Nanobody mutations against an Immunity protein 63 domain-containing protein

The target is a bacterial Immunity protein 63 domain-containing protein: MPDFTRDEILLRACKALVYNFANQVEEGRDVVHTRTFNYFLHPEDRYVYYGASVSVTDETKNHPEHAVPCAVLINECFRLLKEDKLSHDQIAHLLKKHWKIVRITKEESKKLDFELGYKSKMPDGWSFEEGDTFERFKLGKSS

The starting nanobody, numbered sequentially along its chain: DVQLQASGGGSVQAGGSLRLSCVASQNNYVALEDGWYRQVPGSQRERVALIEDGKPEYAGSVEGRFTISRDNAKNSIYLQMNNLKPEDSAVYYCRAEFMSEYWGQGTQVTVSS

Backbone model:
Amino acid sequence: MPDFTRDEILLRACKALVYNFANQVEEGRDVVHTRTFNYFLHPEDRYVYYGASVSVTDETKNHPEHAVPCAVLINECFRLLKEDKLSHDQIAHLLKKHWKIVRITKEESKKLDFELGYKSKMPDGWSFEEGDTFERFKLGKSS
Amino acid sequence: DVQLQASGGGSVQAGGSLRLSCVASQNNYVALEDGWYRQVPGSQRERVALIEDGKPEYAGSVEGRFTISRDNAKNSIYLQMNNLKPEDSAVYYCRAEFMSEYWGQGTQVTVSS
């Protein structure tokens, strides 16, 4: 049986997701539940876990946080497929770049959600094609 | 509690080398910015070197002589200090920041002429 690395499995999953989204665009559909990522590549943490905030310890309550919210990942993939300017392979690599989970503290999660308002969006001016995957967290830095 | 343990300081003659280490207590941590700062008594802590998005930046006074690096497997950042000068004498502090910042306790570097 051929062995695939974690990175190869992730890229193959991204390509398959983009292919599925492309079929949906052809069928006139563009609605996908955010849970799709975890069901499609299970367990999701095994493949997209990037690490834990320096604030997380063994005794700290923590939360898995997508660096780019899943709704944004979905919407941007569909946008790019409808624009038809990038190849499916290019879109899959962008998805792979941004599909990351970081474990953060409950305090950090609350800051993102309530103080900054980035629970389900990226900061203004951010772009999927060129933006920093971790931009939401950078705006949360204490200074 | 998150702990950053700085080590590797010591006394050395001008022209010598030292390597500082900073080890985090938390395994596999992610920081948006890691770095080394230094402080001489009576002065403000000044930035020496940092890593942001894998890209190092250096204070002009140390560029070409110091190299910052990170080893994710060991939860460590390092500062290789070459061609040391007496003006490099200070307490060196490591810093790691995600949304909150954490500082090491400091390690003394003393460079004699």

None of these binders has been made or tested; all structures and binding effects are predictions.

Problem. The first mutant is p.Gln26Asn + p.Ala96Met. In the starting reference, CDR1 Gln26 hydrogen-bonds to the target backbone at Ala52, Ser53 and Val56, while CDR3 Ala96 grazes target Val54. What is the verdict?

Solution. Beneficial, by prediction, and this becomes the reference. Asn26 keeps the Ser53 bond, Met96 still only grazes Val54, and binder Val30 gains contact with target Val102 and Phe134. The loops may settle more favorably, but neither mutation can be credited alone.

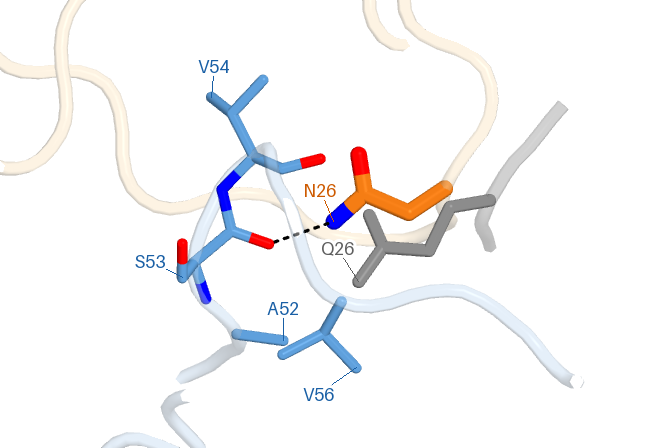
p.Gln26Asn, with the old side chain gray, the new one orange, and target Ala52, Ser53, Val54 and Val56 blue. Each close-up shows one of several predicted models, with close polar atoms joined by dashes; a bond that most other predictions lack is treated as absent in the text.

Problem. CDR2 Asp53 lies near the like-charged target Asp132, and CDR3 Phe98 nestles among target Val102, Ile104, Glu108 and Phe137. Does p.Asp53Thr + p.Phe98Trp bind less well than the reference?

Solution. Yes, it is predicted to bind far less well. Thr53 removes the charge conflict, but Trp98 loses contact with Glu108. The larger ring may fit this mostly hydrophobic pocket poorly, though either mutation could be responsible.

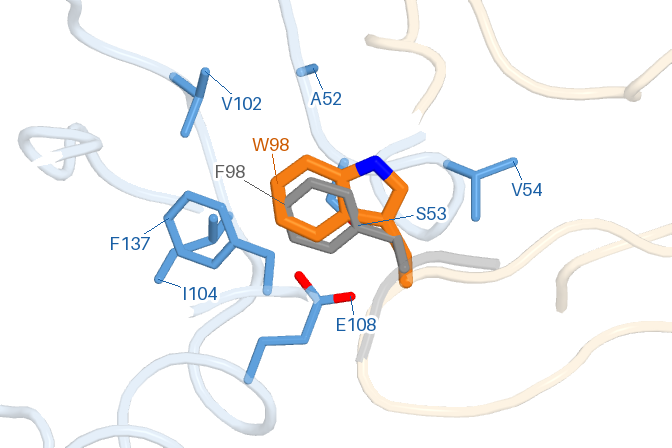
p.Phe98Trp beside target Val102, Ile104, Glu108 and Phe137.

Problem. Binder Asp53 still neighbors target Asp132, while CDR3 Met99 rests against target Glu108, Lys111, Leu112 and Phe137. True or false: p.Asp53Trp + p.Met99Glu binds less tightly than the reference.

Solution. True; predicted binding is far weaker, and no reliable bound arrangement emerges. A carboxylate may be unwelcome beside Glu108 and nonpolar Leu112, although the bulky tryptophan could also contribute.

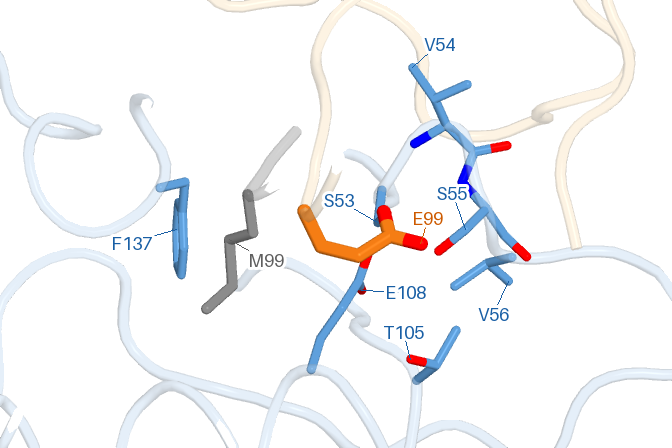
p.Met99Glu laid onto the reference pose, with target Val54, Glu108 and Phe137.

Problem. CDR1 Leu32 contacts target Phe134, Phe137 and Lys138, and CDR3 Tyr102 lies against target Val54 and Ser55. Which direction does binding move with p.Leu32Phe + p.Tyr102Arg?

Solution. Upward in the prediction, and both mutations are kept. Each new residue retains its predecessor's partners, while binder Glu33 gains a salt bridge to target Lys141. Phenylalanine plausibly suits the aromatic patch, but this pair cannot separate the contributions.

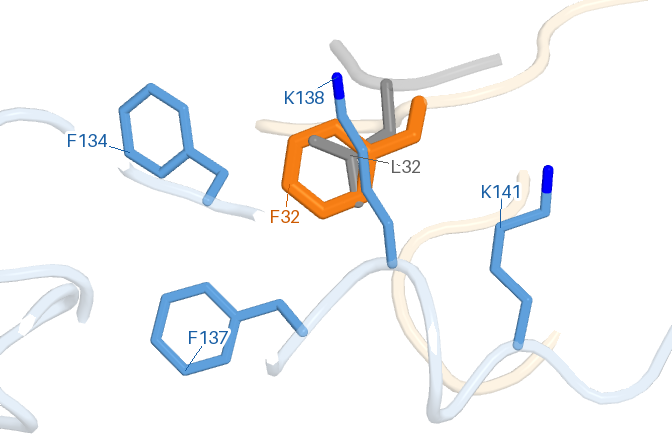
p.Leu32Phe with target Phe134, Phe137, Lys138 and Lys141.

Problem. CDR1 Asn28 pairs backbone to backbone with target Ala52. CDR3 Glu97 leans on target Lys141 and hydrogen-bonds to Ser142 and Ser143. What is the verdict on p.Asn28Leu + p.Glu97Thr?

Solution. Strongly detrimental, as modelled. Leu28 keeps the backbone bond and adds contact with target Tyr49, but Thr97 has no lasting partner. Threonine is probably too short to hold the target's tail, though its effect is not isolated.

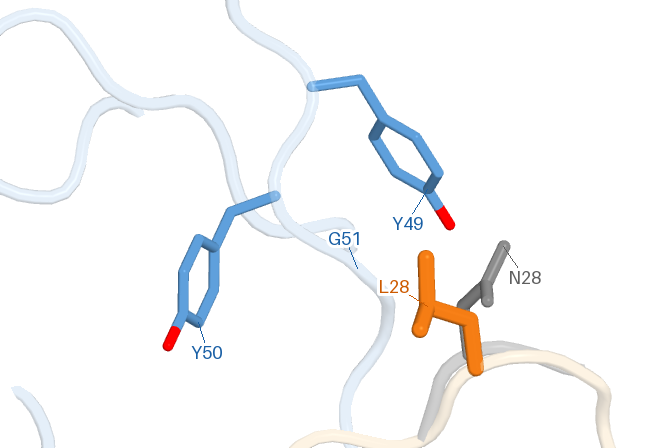
p.Asn28Leu near target Tyr49, Tyr50 and Gly51.

Problem. CDR1 Tyr29 sits against target Val54. Does p.Tyr29Asp bind less well than the reference?

Solution. Yes, predicted binding is much poorer, and the nanobody cannot be placed with confidence. A small, charged aspartate probably cannot cover the nonpolar valine as a ring does.

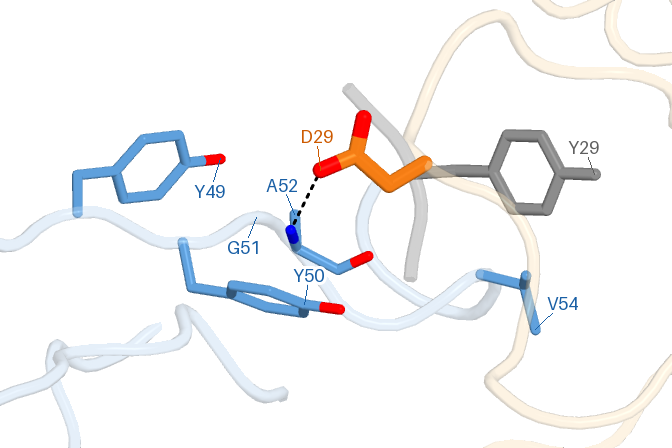
p.Tyr29Asp with target Tyr50, Ala52 and Val54.

Problem. Binder Met99 lies along the target's helical Glu108, Lys111, Leu112 and Phe137, while CDR3 Ser100 brushes target Val54, Ser55 and Glu108. True or false: p.Met99Phe + p.Ser100Asp binds less tightly than the reference.

Solution. True; computed binding falls sharply, leaving no dependable pose. A rigid ring may not fit where flexible methionine does, or aspartate may be repelled by Glu108.

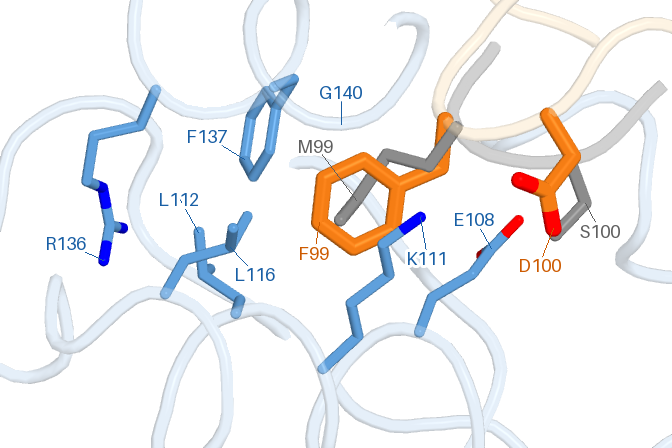
p.Met99Phe + p.Ser100Asp beside target Glu108, Lys111, Leu112 and Phe137.

Problem. The mutation p.Ser100Asn changes only that binder serine, with its light contact to target Val54, Ser55 and Glu108. Which direction does binding move?

Solution. Predicted binding moves upward, making this the reference. Asn100 only skims target Ser55, Glu108 and Lys111, but binder Met99 gains a backbone hydrogen bond to Lys111. The benefit may therefore come indirectly, through the shape of CDR3.

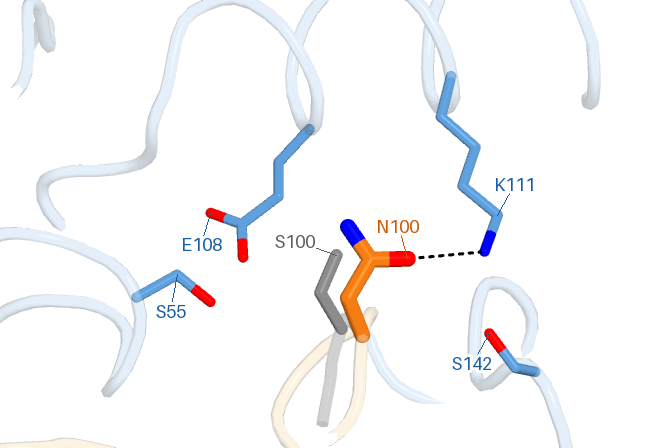
p.Ser100Asn with target Ser55, Glu108, Lys111 and Ser142.

Problem. Binder Arg102 now rests on target Ser55. What is the verdict on p.Arg102Asn?

Solution. Detrimental to predicted binding, even though Asn102 hydrogen-bonds to Ser55. Contact from the longer side chain may be worth more than a bond that must compete with water.

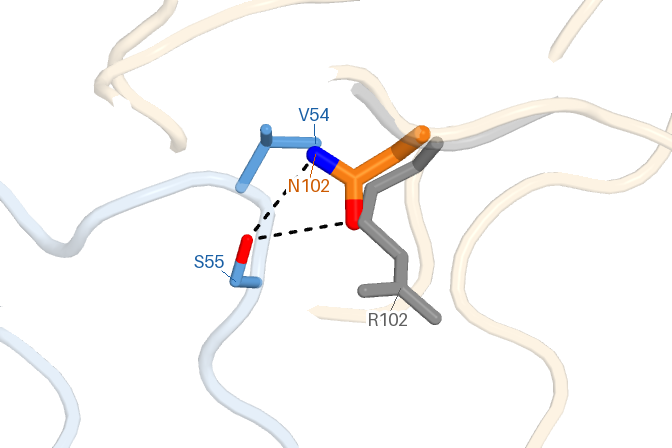
p.Arg102Asn next to target Val54 and Ser55.

Problem. Binder Phe98 occupies the pocket formed by target Ser53, Val102, Ile104, Glu108 and Phe137. Does p.Phe98Val bind less well than the reference?

Solution. Yes, far less well by prediction, with no trustworthy placement. Valine is hydrophobic, but probably too small to span the pocket.

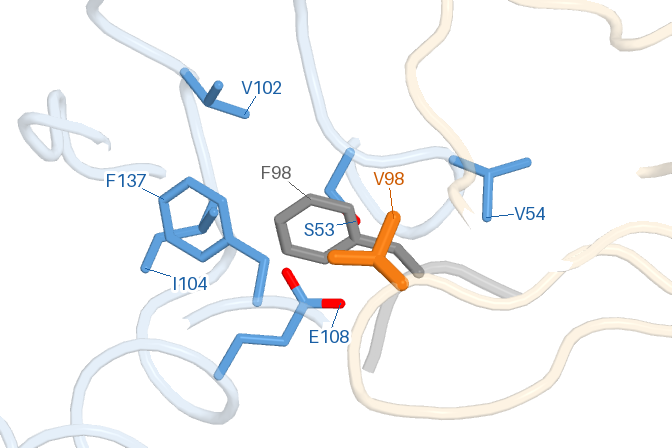
p.Phe98Val among target Ser53, Val102, Ile104 and Phe137.

Problem. Binder Tyr29 touches target Val54, and binder Glu97 holds the target's tail from Lys141 to Ser143. True or false: p.Tyr29Phe + p.Glu97Arg binds less tightly than the reference.

Solution. True; it is expected to bind much less tightly. Phe29 extends its contact to target Ala52 and Ser53, but Arg97 loses the bonding to Ser143, and binder Asn26 loses its bonds to the target backbone. A positive charge beside Lys141 is a likely cost, although removing the tyrosine hydroxyl may also matter.

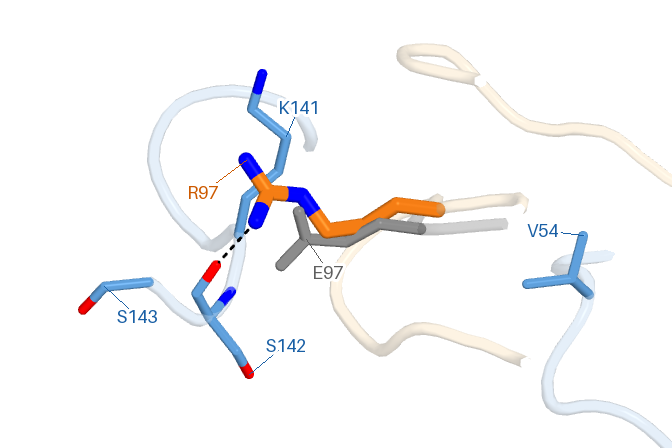
p.Glu97Arg with target Lys141, Ser142 and Ser143.

Problem. The mutant p.Tyr29Arg + p.Phe98Leu replaces the binder's ring on target Val54 and its ring among target Val102, Ile104 and Phe137. Which direction does binding move?

Solution. Steeply downward in the model, with no reliable complex. Both positions have already fared poorly without an aromatic ring, so either loss could be responsible.

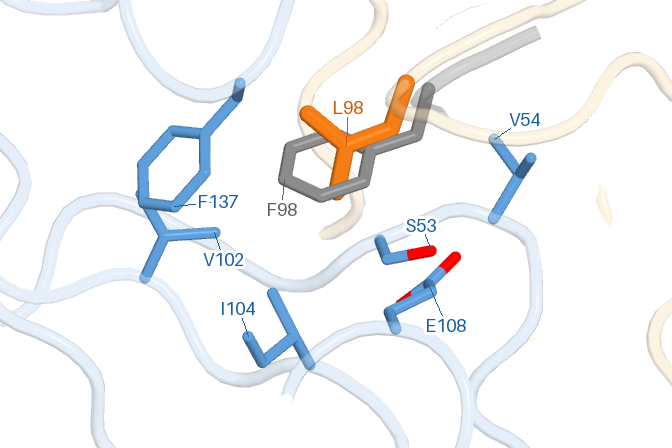
p.Phe98Leu beside target Val102, Ile104 and Phe137.

Problem. Binder Phe32 meets target Phe134, Phe137 and Lys138. What is the verdict on p.Phe32Leu, which restores the starting residue?

Solution. Strongly detrimental, by prediction. Leu32 still reaches both phenylalanines but not Lys138, and binder Asp53 loses its salt bridge to that lysine as binder Glu52 switches to it from target Lys141. This reversal isolates the value of Phe32, whose broad ring may steady the surrounding contacts.

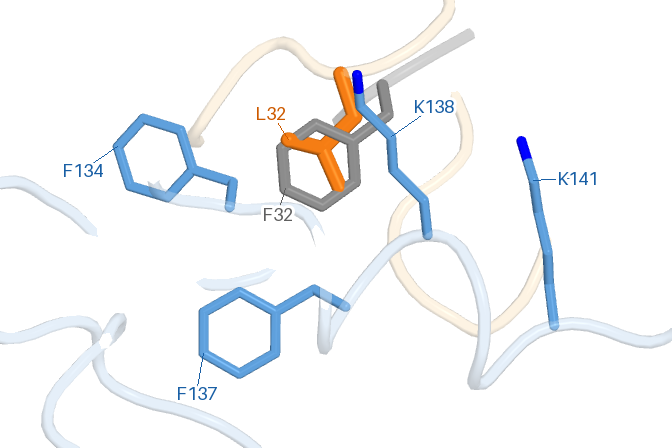
p.Phe32Leu with target Phe134, Phe137, Lys138 and Lys141.

Problem. Binder Asn100 lightly touches target Ser55, Glu108 and Lys111, and binder Arg102 lies against Ser55. Does p.Asn100Leu + p.Arg102Tyr bind less well than the reference?

Solution. Yes, modelled binding is far weaker, and the pose is uncertain. Earlier designs dock with Tyr102, so leucine in polar surroundings is a plausible cause, but the effects are not separated.

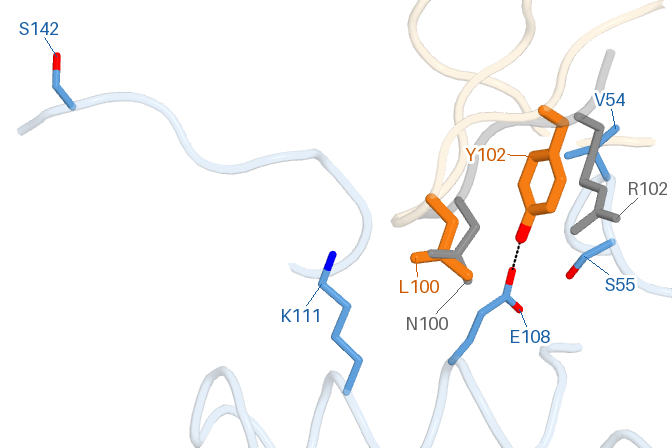
p.Asn100Leu + p.Arg102Tyr near target Val54, Ser55, Glu108 and Lys111.

Problem. CDR1 Glu33 forms a salt bridge with target Lys141. True or false: p.Glu33Trp binds less tightly than the reference.

Solution. True; predicted binding drops greatly, without a convincing bound position. Tryptophan cannot form the salt bridge, and its bulk may also crowd the loop.

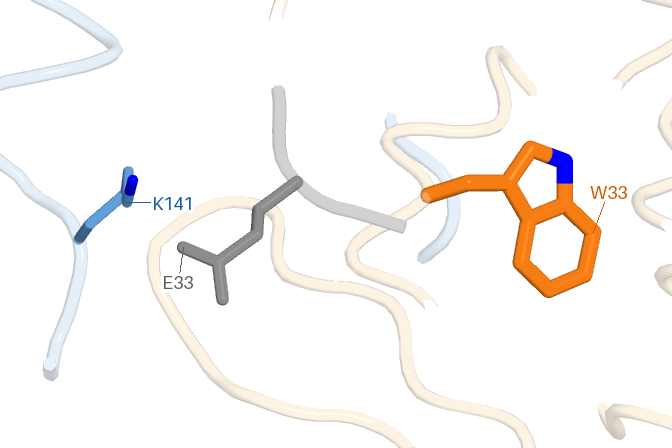
p.Glu33Trp laid onto the reference pose, with target Lys141.

The best design carries p.Gln26Asn + p.Leu32Phe + p.Ala96Met + p.Ser100Asn + p.Tyr102Arg. Its interface is modelled with confidence, and it is predicted to bind far better than the starting nanobody.

Its sequence is: DVQLQASGGGSVQAGGSLRLSCVASNNNYVAFEDGWYRQVPGSQRERVALIEDGKPEYAGSVEGRFTISRDNAKNSIYLQMNNLKPEDSAVYYCRMEFMNERWGQGTQVTVSS

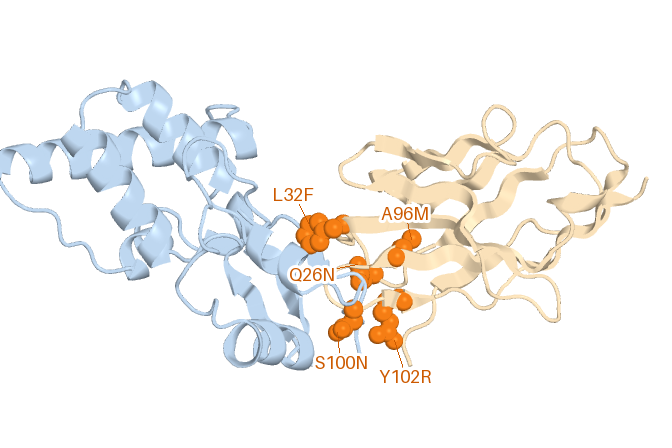
The final complex, with the target pale blue, the binder pale orange and the mutated side chains as orange spheres.

Against this target, the predictions favor hydrophobic anchors in CDR1 and CDR3. Binder Phe32 covers target Phe134, Phe137 and Lys138, binder Phe98 fills the pocket by target Val102 and Ile104, and binder Tyr29 covers target Val54. The binder's flexible Met99 lies along target Lys111 and Leu112, while its Asn26, Asn28 and Val30 hydrogen-bond to the target backbone from Ala52 to Val56.

Around these anchors, the predictions favor glutamates at binder positions 33 and 97 facing the target's Lys141 and tail, a neutral, polar asparagine at 100, and arginine over asparagine at 102. They argue most clearly against shrinking the rings at 29, 32 or 98 and against tryptophan at 33. Replacing Glu97 or Met99, enlarging Phe98, or putting aspartate or leucine at 100 also looks unfavorable, though that evidence comes only from paired mutations.